# Designing a minibinder for a rhodanese domain-containing protein from Prolixibacteraceae

Target sequence, possibly one domain of the protein: MVAAVKQEIDELDAEGFHEQYVEGLKSRKPGYILIDVRTEDEYRDGHIPGAYLVQRGVLESHIEKETVWEGFHNALPKKTDTIILYCRSGSRSALAAKSLNMLGYEHVYSLNGGWKAWHEAYPKLERF

Starting binder: QPLTAREEINREYAYSLLNFMIQLYEEGEMTKEQIKDFVKENFSGHHKEIQKEFLKRVEKLDQ

The structures and binding effects below may be plausible, but all are computed predictions rather than measurements.

## Design 1: Glu8Met, Asn10Trp, Glu29Gln

Q: The starting binder is the first template. What happens when two of its acids and an asparagine are replaced?

A: Predicted binding is essentially unchanged. The binder gives up salt bridges from Glu8 to target Arg44 and from Glu29 to target Lys26. Trp10, on helix 1, trades a hydrogen bond with target Tyr52 for packing against Tyr52 and Phe72, which may offset those losses. The template stays.

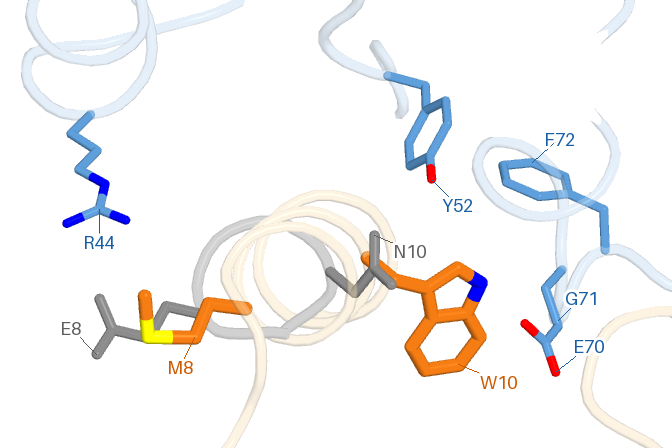
Asn10Trp and Glu8Met near target Arg44, Tyr52 and Phe72, with old side chains gray, new ones orange and target residues blue. The close-ups each come from a single predicted structure, whose polar contacts are dashed; the description keeps to bonds found in a majority of the models.

## Design 2: Tyr13Ile, Phe20Trp

Q: How does helix 1 fare with one ring removed and another enlarged?

A: The model sees no real difference, so neither mutation is kept. Ile13 still covers target Gly50, Ala51, Tyr52 and Phe72 but loses tyrosine's hydrogen bond to His73. Trp20 extends its reach to target His18 and Val22, without any net benefit.

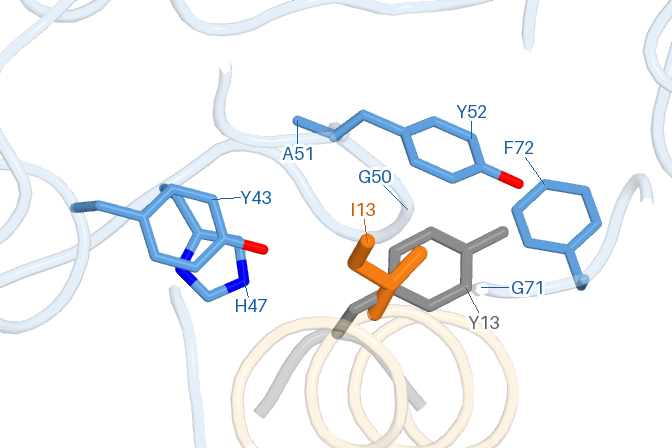
Tyr13Ile beside target Gly50, Ala51, Tyr52 and Phe72.

## Design 3: Phe20Tyr

Q: What does adding a hydroxyl to this ring do?

A: It brings a predicted gain, and Tyr20 joins the template. Like phenylalanine, it rests against target Tyr21, Leu25 and Pro49, though it loses contact with Leu125. The hydroxyl may suit a partly polar site, but the contacts do not explain the improvement.

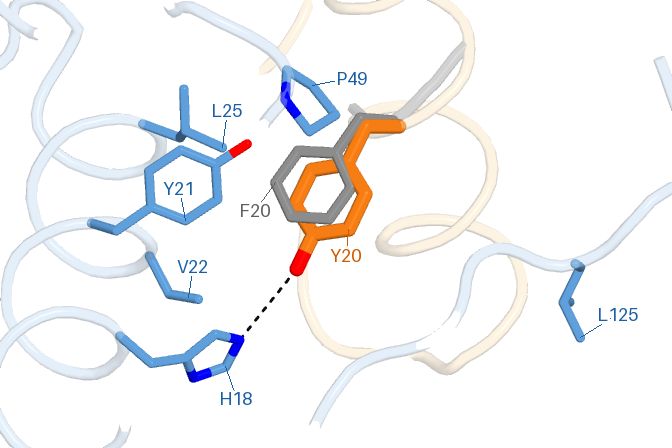
Phe20Tyr among target Tyr21, Leu25, Pro49 and Leu125.

## Design 4: Ile9Thr, Asn19Thr, Tyr20His

Q: What if helix 1 carries two new threonines and a histidine?

A: The modelled interface deteriorates sharply, and the template stands. Thr9 loses isoleucine's contacts with target Glu40 and Arg44, while His20 leaves Leu25 for Leu125. Thr19 newly meets target Leu125 and Glu126. Reduced hydrophobic coverage at positions 9 and 20 is a plausible cause, although no mutation is isolated.

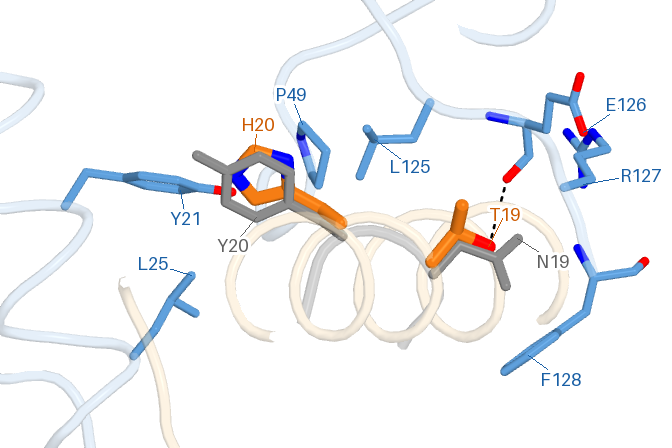
Tyr20His and Asn19Thr near target Tyr21, Leu25, Pro49, Leu125 and Glu126.

## Design 5: Tyr13Gln, Phe38Leu

Q: What follows from removing an aromatic ring from each of helices 1 and 2?

A: Predicted binding holds steady, and the template is retained. The binder shifts its pose, with Gln13 hydrogen bonding to the backbone of target Gly50 and Phe72. Leu38 exchanges target Leu25 and Pro30 for Phe72 while staying against Arg28. Position 13 apparently tolerates a polar side chain.

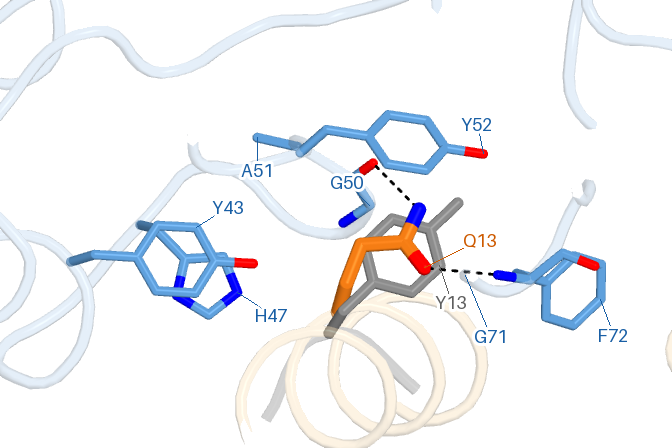
Tyr13Gln near target Gly50, Tyr52, Gly71 and Phe72.

## Design 6: Arg6Gln

Q: Does the arginine near the start of helix 1 matter?

A: Predicted binding is about the same without it. Arg6 hydrogen bonds to the backbone of target Leu53, whereas Gln6 finds no lasting partner. That bond seems to contribute little, and the template remains as it is.

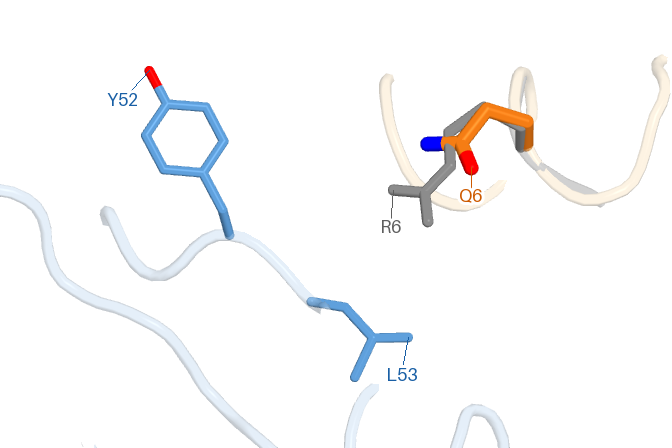
Arg6Gln beside target Tyr52 and Leu53.

## Design 7: Gln23Phe

Q: How does a phenylalanine fare near the end of helix 1?

A: This is a poorer predicted binder and is set aside. Gln23 only grazes target Lys124, while Phe23 lies against Leu125. Other helix 1 residues gain contact with target Phe128, but Arg6 loses its bond to Leu53. Since design 6 tolerates losing that bond, the contacts leave the decline unexplained.

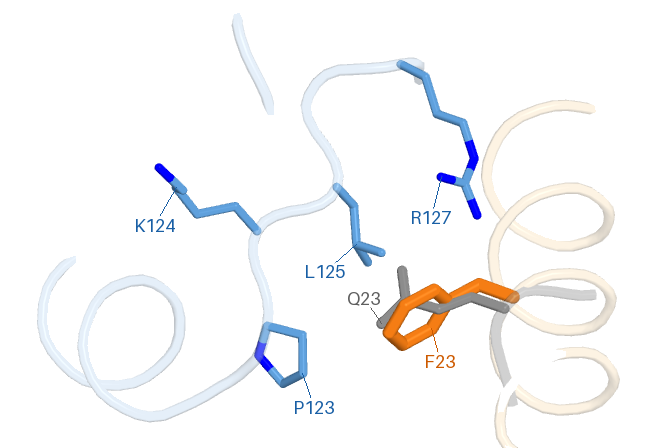
Gln23Phe near target Pro123, Lys124 and Leu125.

## Design 8: Glu8Lys, Glu29Ile, Gly45Pro

Q: What comes of a charge reversal in helix 1 plus two loop mutations?

A: There is no clear predicted gain or loss, so the template continues. Lys8 lets go of target Arg44, and Ile29 cannot form the salt bridge to target Lys26. Pro45, like glycine, just brushes target Asn74. As in design 1, both salt bridges look dispensable.

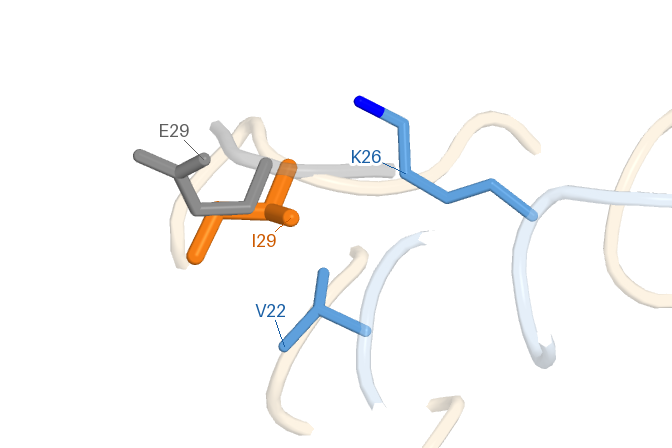
Glu29Ile beside target Val22 and Lys26.

## Design 9: Tyr13Phe, Leu17Phe

Q: What do two phenylalanines a helical turn apart do?

A: Predicted binding is reduced, and both are dropped. Phe13 keeps tyrosine's packing partners. Phe17 adds target Leu25 and Phe72 to leucine's Pro49 and Gly50. The larger ring may fit awkwardly against this target loop, though the missing hydroxyl at position 13 could also matter.

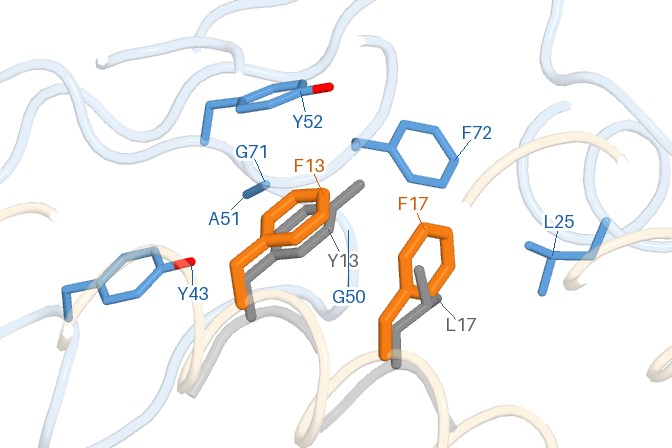
Tyr13Phe and Leu17Phe near target Leu25, Gly50, Tyr52 and Phe72.

## Design 10: Ile9Lys, Tyr13Phe, Leu24Trp

Q: How does helix 1 respond to a lysine and two aromatic replacements?

A: The design is far less likely to bind, by the model, and is discarded. No reliable binding arrangement emerges. In the template, Ile9 sits against target Glu40, Tyr43, Arg44 and Leu53, while Leu24 skims Leu25. A positive charge beside Arg44 might be unfavorable, but any of these mutations could contribute.

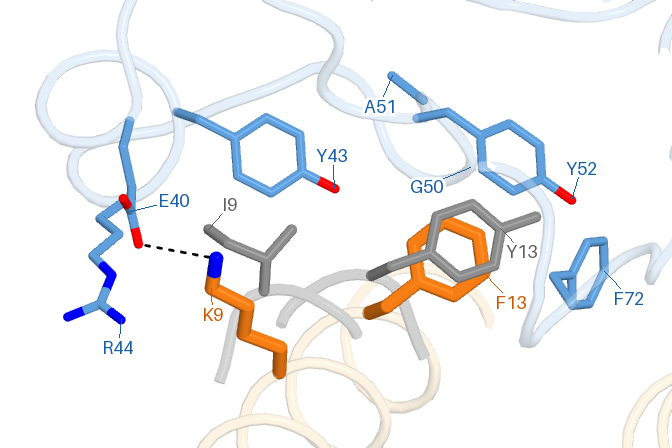
Tyr13Phe and Ile9Lys with target Glu40, Tyr43, Arg44, Tyr52 and Phe72.

## Design 11: Asn10Thr, Leu17Ala, Gln34Gly

Q: What happens when side chains shrink on both helices?

A: The predicted loss is large, and the template is kept. The model cannot place this binder with confidence. Ala17 has little bulk to replace leucine against target Pro49 and Gly50. Gly34 removes the side chain that meets target Lys26 and may destabilize helix 2. Asn10 had only light contacts to lose.

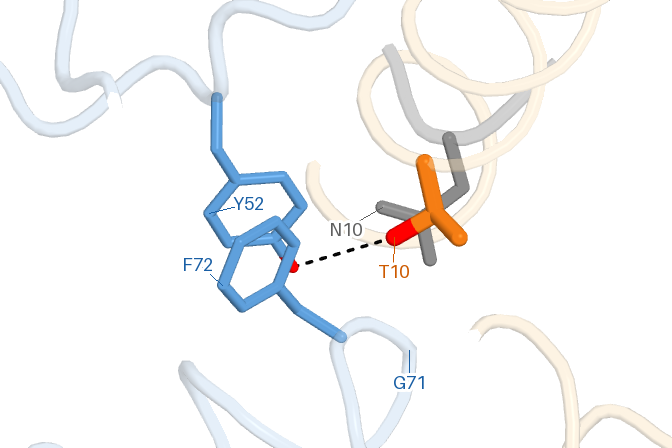
Asn10Thr near target Tyr52, Gly71 and Phe72.

## Design 12: Asn10Gly, Leu17Ser, Phe43Val

Q: What about glycine and serine in helix 1, with valine in a loop?

A: This is a much poorer predicted binder, so nothing carries forward. Ser17 hardly reaches target Pro49 and Gly50, Val43 loses phenylalanine's contact with target Phe72, and Gly10 merely grazes Phe72. Lost hydrophobic packing is a likely explanation, perhaps compounded by glycine loosening the helix.

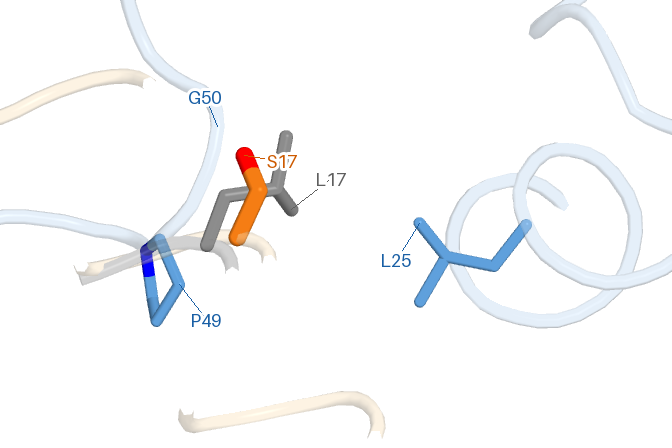
Leu17Ser beside target Leu25, Pro49 and Gly50.

## Design 13: Ala5Pro

Q: What does proline do at the start of helix 1?

A: Predicted binding is effectively unchanged, as is the template. Both alanine and proline make only glancing contact with target Glu40 and Arg44. Proline is often tolerated in a helix's first turn, which may explain the indifference.

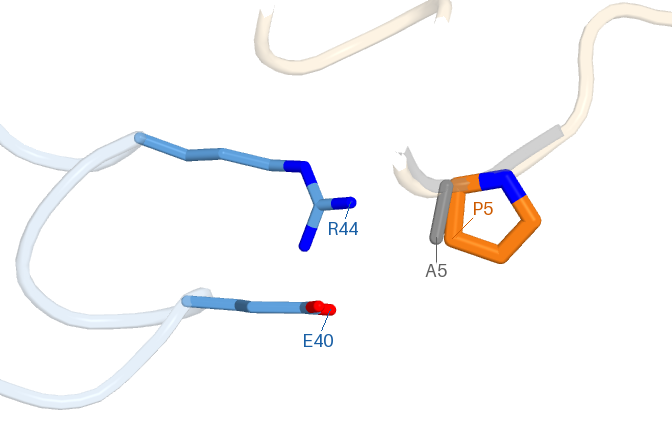
Ala5Pro near target Glu40 and Arg44.

## Design 14: Leu17Met, Gln23Asn, Gly45Tyr

Q: How do a flexible methionine, a shorter amide and a loop tyrosine combine?

A: The modelled interface deteriorates, and Leu17 stays in the template. Met17 trades target Pro49 for Leu25. Asn23 remains marginal at target Lys124, and Tyr45 settles against target Asn74. Leucine's shape may suit its site, though every replacement so far comes with other mutations.

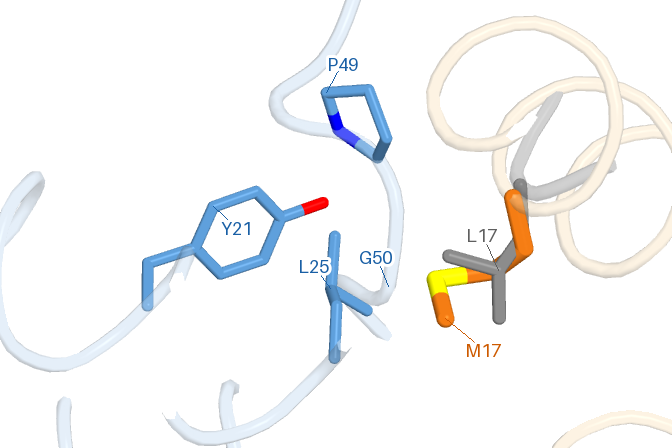
Leu17Met near target Leu25, Pro49 and Gly50.

## Design 15: Tyr13Asn, Glu29Ile, Gln34Glu

Q: What results from an asparagine in helix 1, an isoleucine in the following loop and an acid in helix 2?

A: Predicted binding is improved, and all three enter the template. Where tyrosine mainly supplied packing, Asn13 hydrogen bonds to target Tyr43 and His47 and to the backbone of Gly50 and Ala51. A short amide seems well matched to these polar groups.

Ile29 keeps its backbone hydrogen bond to target Lys26, while Glu34 takes over the salt bridge. Elsewhere, binder Asn10 bonds to the backbone of target Thr67 and Glu70, and binder Glu12 replaces Glu8 as the partner of target Arg44. No single mutation can take the credit.

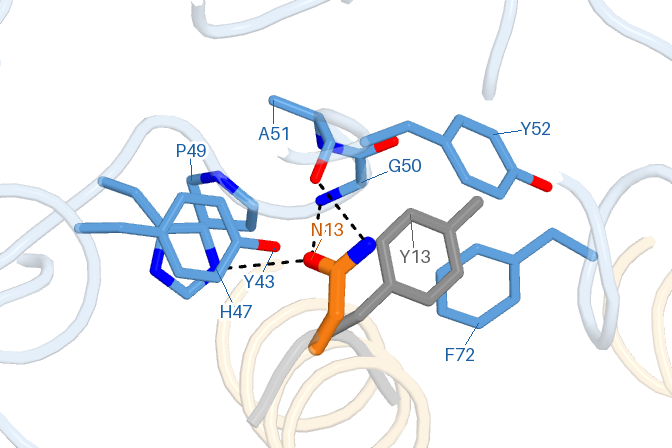
Tyr13Asn among target Tyr43, His47, Gly50 and Ala51.

## Design 16: Glu34Tyr

Q: What happens when the new glutamate becomes a tyrosine?

A: Predicted binding is greatly reduced, so Glu34 stays. Glutamate both lies against target Lys26 and pairs with its charge, whereas Tyr34 only skims Lys26 and Arg28. Binder Asn13 also loses its bond to target His47. This lone mutation shows that position 34 matters, probably through both fit and charge.

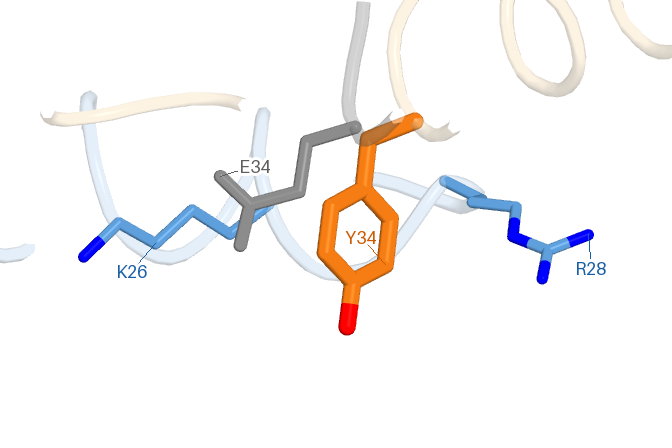
Glu34Tyr beside target Lys26 and Arg28.

## Design 17: Tyr15Phe, Glu34Lys

Q: What if position 34 turns positive and position 15 loses its hydroxyl?

A: The result is a predicted loss, leaving the template in place. Lys34 forfeits the salt bridge and most of the contact with target Lys26, whose charge it now shares. That seems the likelier cause, since Tyr15 has no consistent target contact and Phe15 only brushes Phe128.

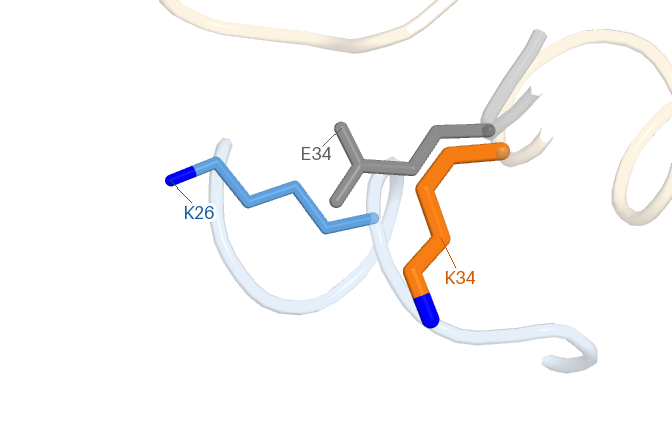
Glu34Lys beside target Lys26.

## Design 18: Ser16Glu, Asn19Gly

Q: How do an acid and a glycine fare midway along helix 1?

A: This is a better predicted binder and becomes the template. Ser16's hydrogen bond to target His47 gives way to Glu16's packing and salt bridge with Lys124. Gly19 replaces an asparagine without stable target contacts, while binder Ile22 and Gln23 now meet target Phe128. Charge pairing and extra room for the target's tail may both help, but they are not tested separately.

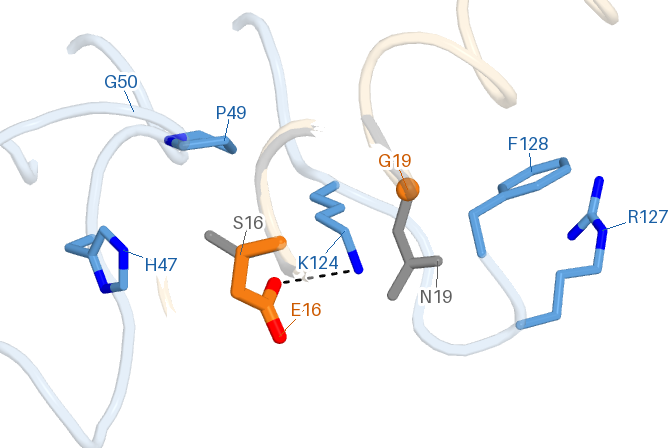
Ser16Glu and Asn19Gly near target His47, Lys124 and Phe128.

## Design 19: Asn10Ser, Glu34His

Q: What do serine at position 10 and histidine at position 34 do?

A: The binder is less likely to bind, by the model, and neither mutation is kept. Ser10 lacks asparagine's hydrogen bonds to the backbone of target Thr67 and Glu70. His34 still rests against target Lys26 but forms no salt bridge. Either loss could account for the decline.

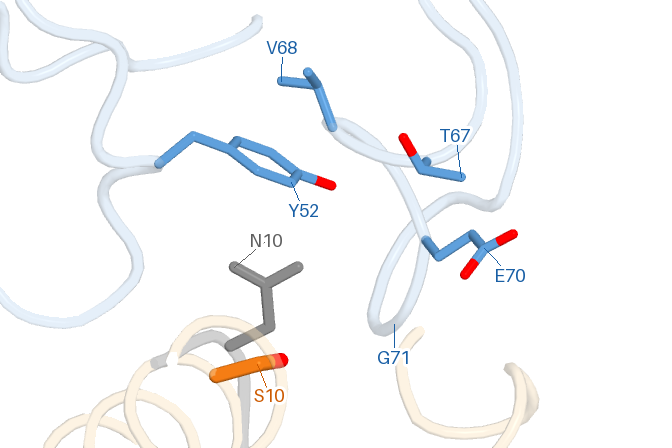
Asn10Ser near target Thr67, Glu70 and Gly71.

## The final design

Design 18 is the best overall, a far better predicted binder than the start, with a confidently modelled interface. It carries Tyr13Asn, Ser16Glu, Asn19Gly, Phe20Tyr, Glu29Ile and Gln34Glu.

Final binder: QPLTAREEINRENAYELLGYMIQLYEEGIMTKEEIKDFVKENFSGHHKEIQKEFLKRVEKLDQ

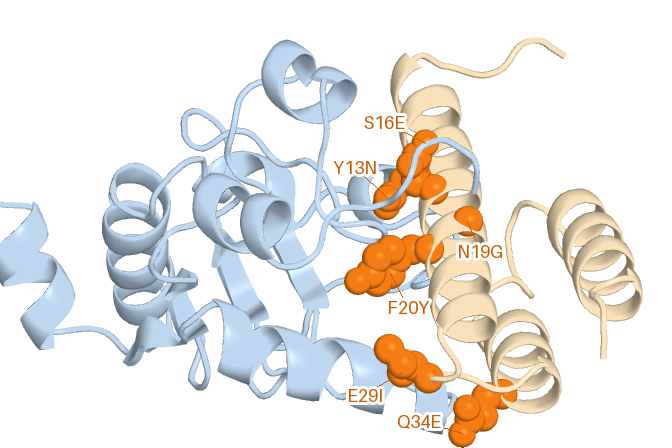
The final complex, with the target pale blue, the binder pale orange and side chains that differ from the start as orange spheres.

## What this target wants

The predictions favor a helix 1 that mixes hydrophobic packing with well-placed polar groups. Its nonpolar anchors are Ile9 against target Glu40 and Tyr43, and Leu17 against Pro49, Gly50 and Phe72. Position 20 favors tyrosine, which lies against target Tyr21 and Pro49 and, in the final model, hydrogen bonds to His18. Short amides suit positions 10 and 13, where they can reach the backbone of target loops.

Acids are favored at position 16, facing target Lys124, and at position 34, facing Lys26. Glycine at 19 and glutamine at 23 accompany close contact with the target's tail, while binder Phe38 and Phe43 cover target Leu25 and Phe72, respectively. Positions 5, 6, 8 and 29 appear more forgiving.

The clearest things to avoid are tyrosine at 34 and phenylalanine at 23, each unfavorable on its own. Combined mutations also argue against replacing Ile9 or Leu17, shrinking Tyr20 or Phe43, and placing a positive charge at 34. Extra contacts alone do not ensure a predicted gain.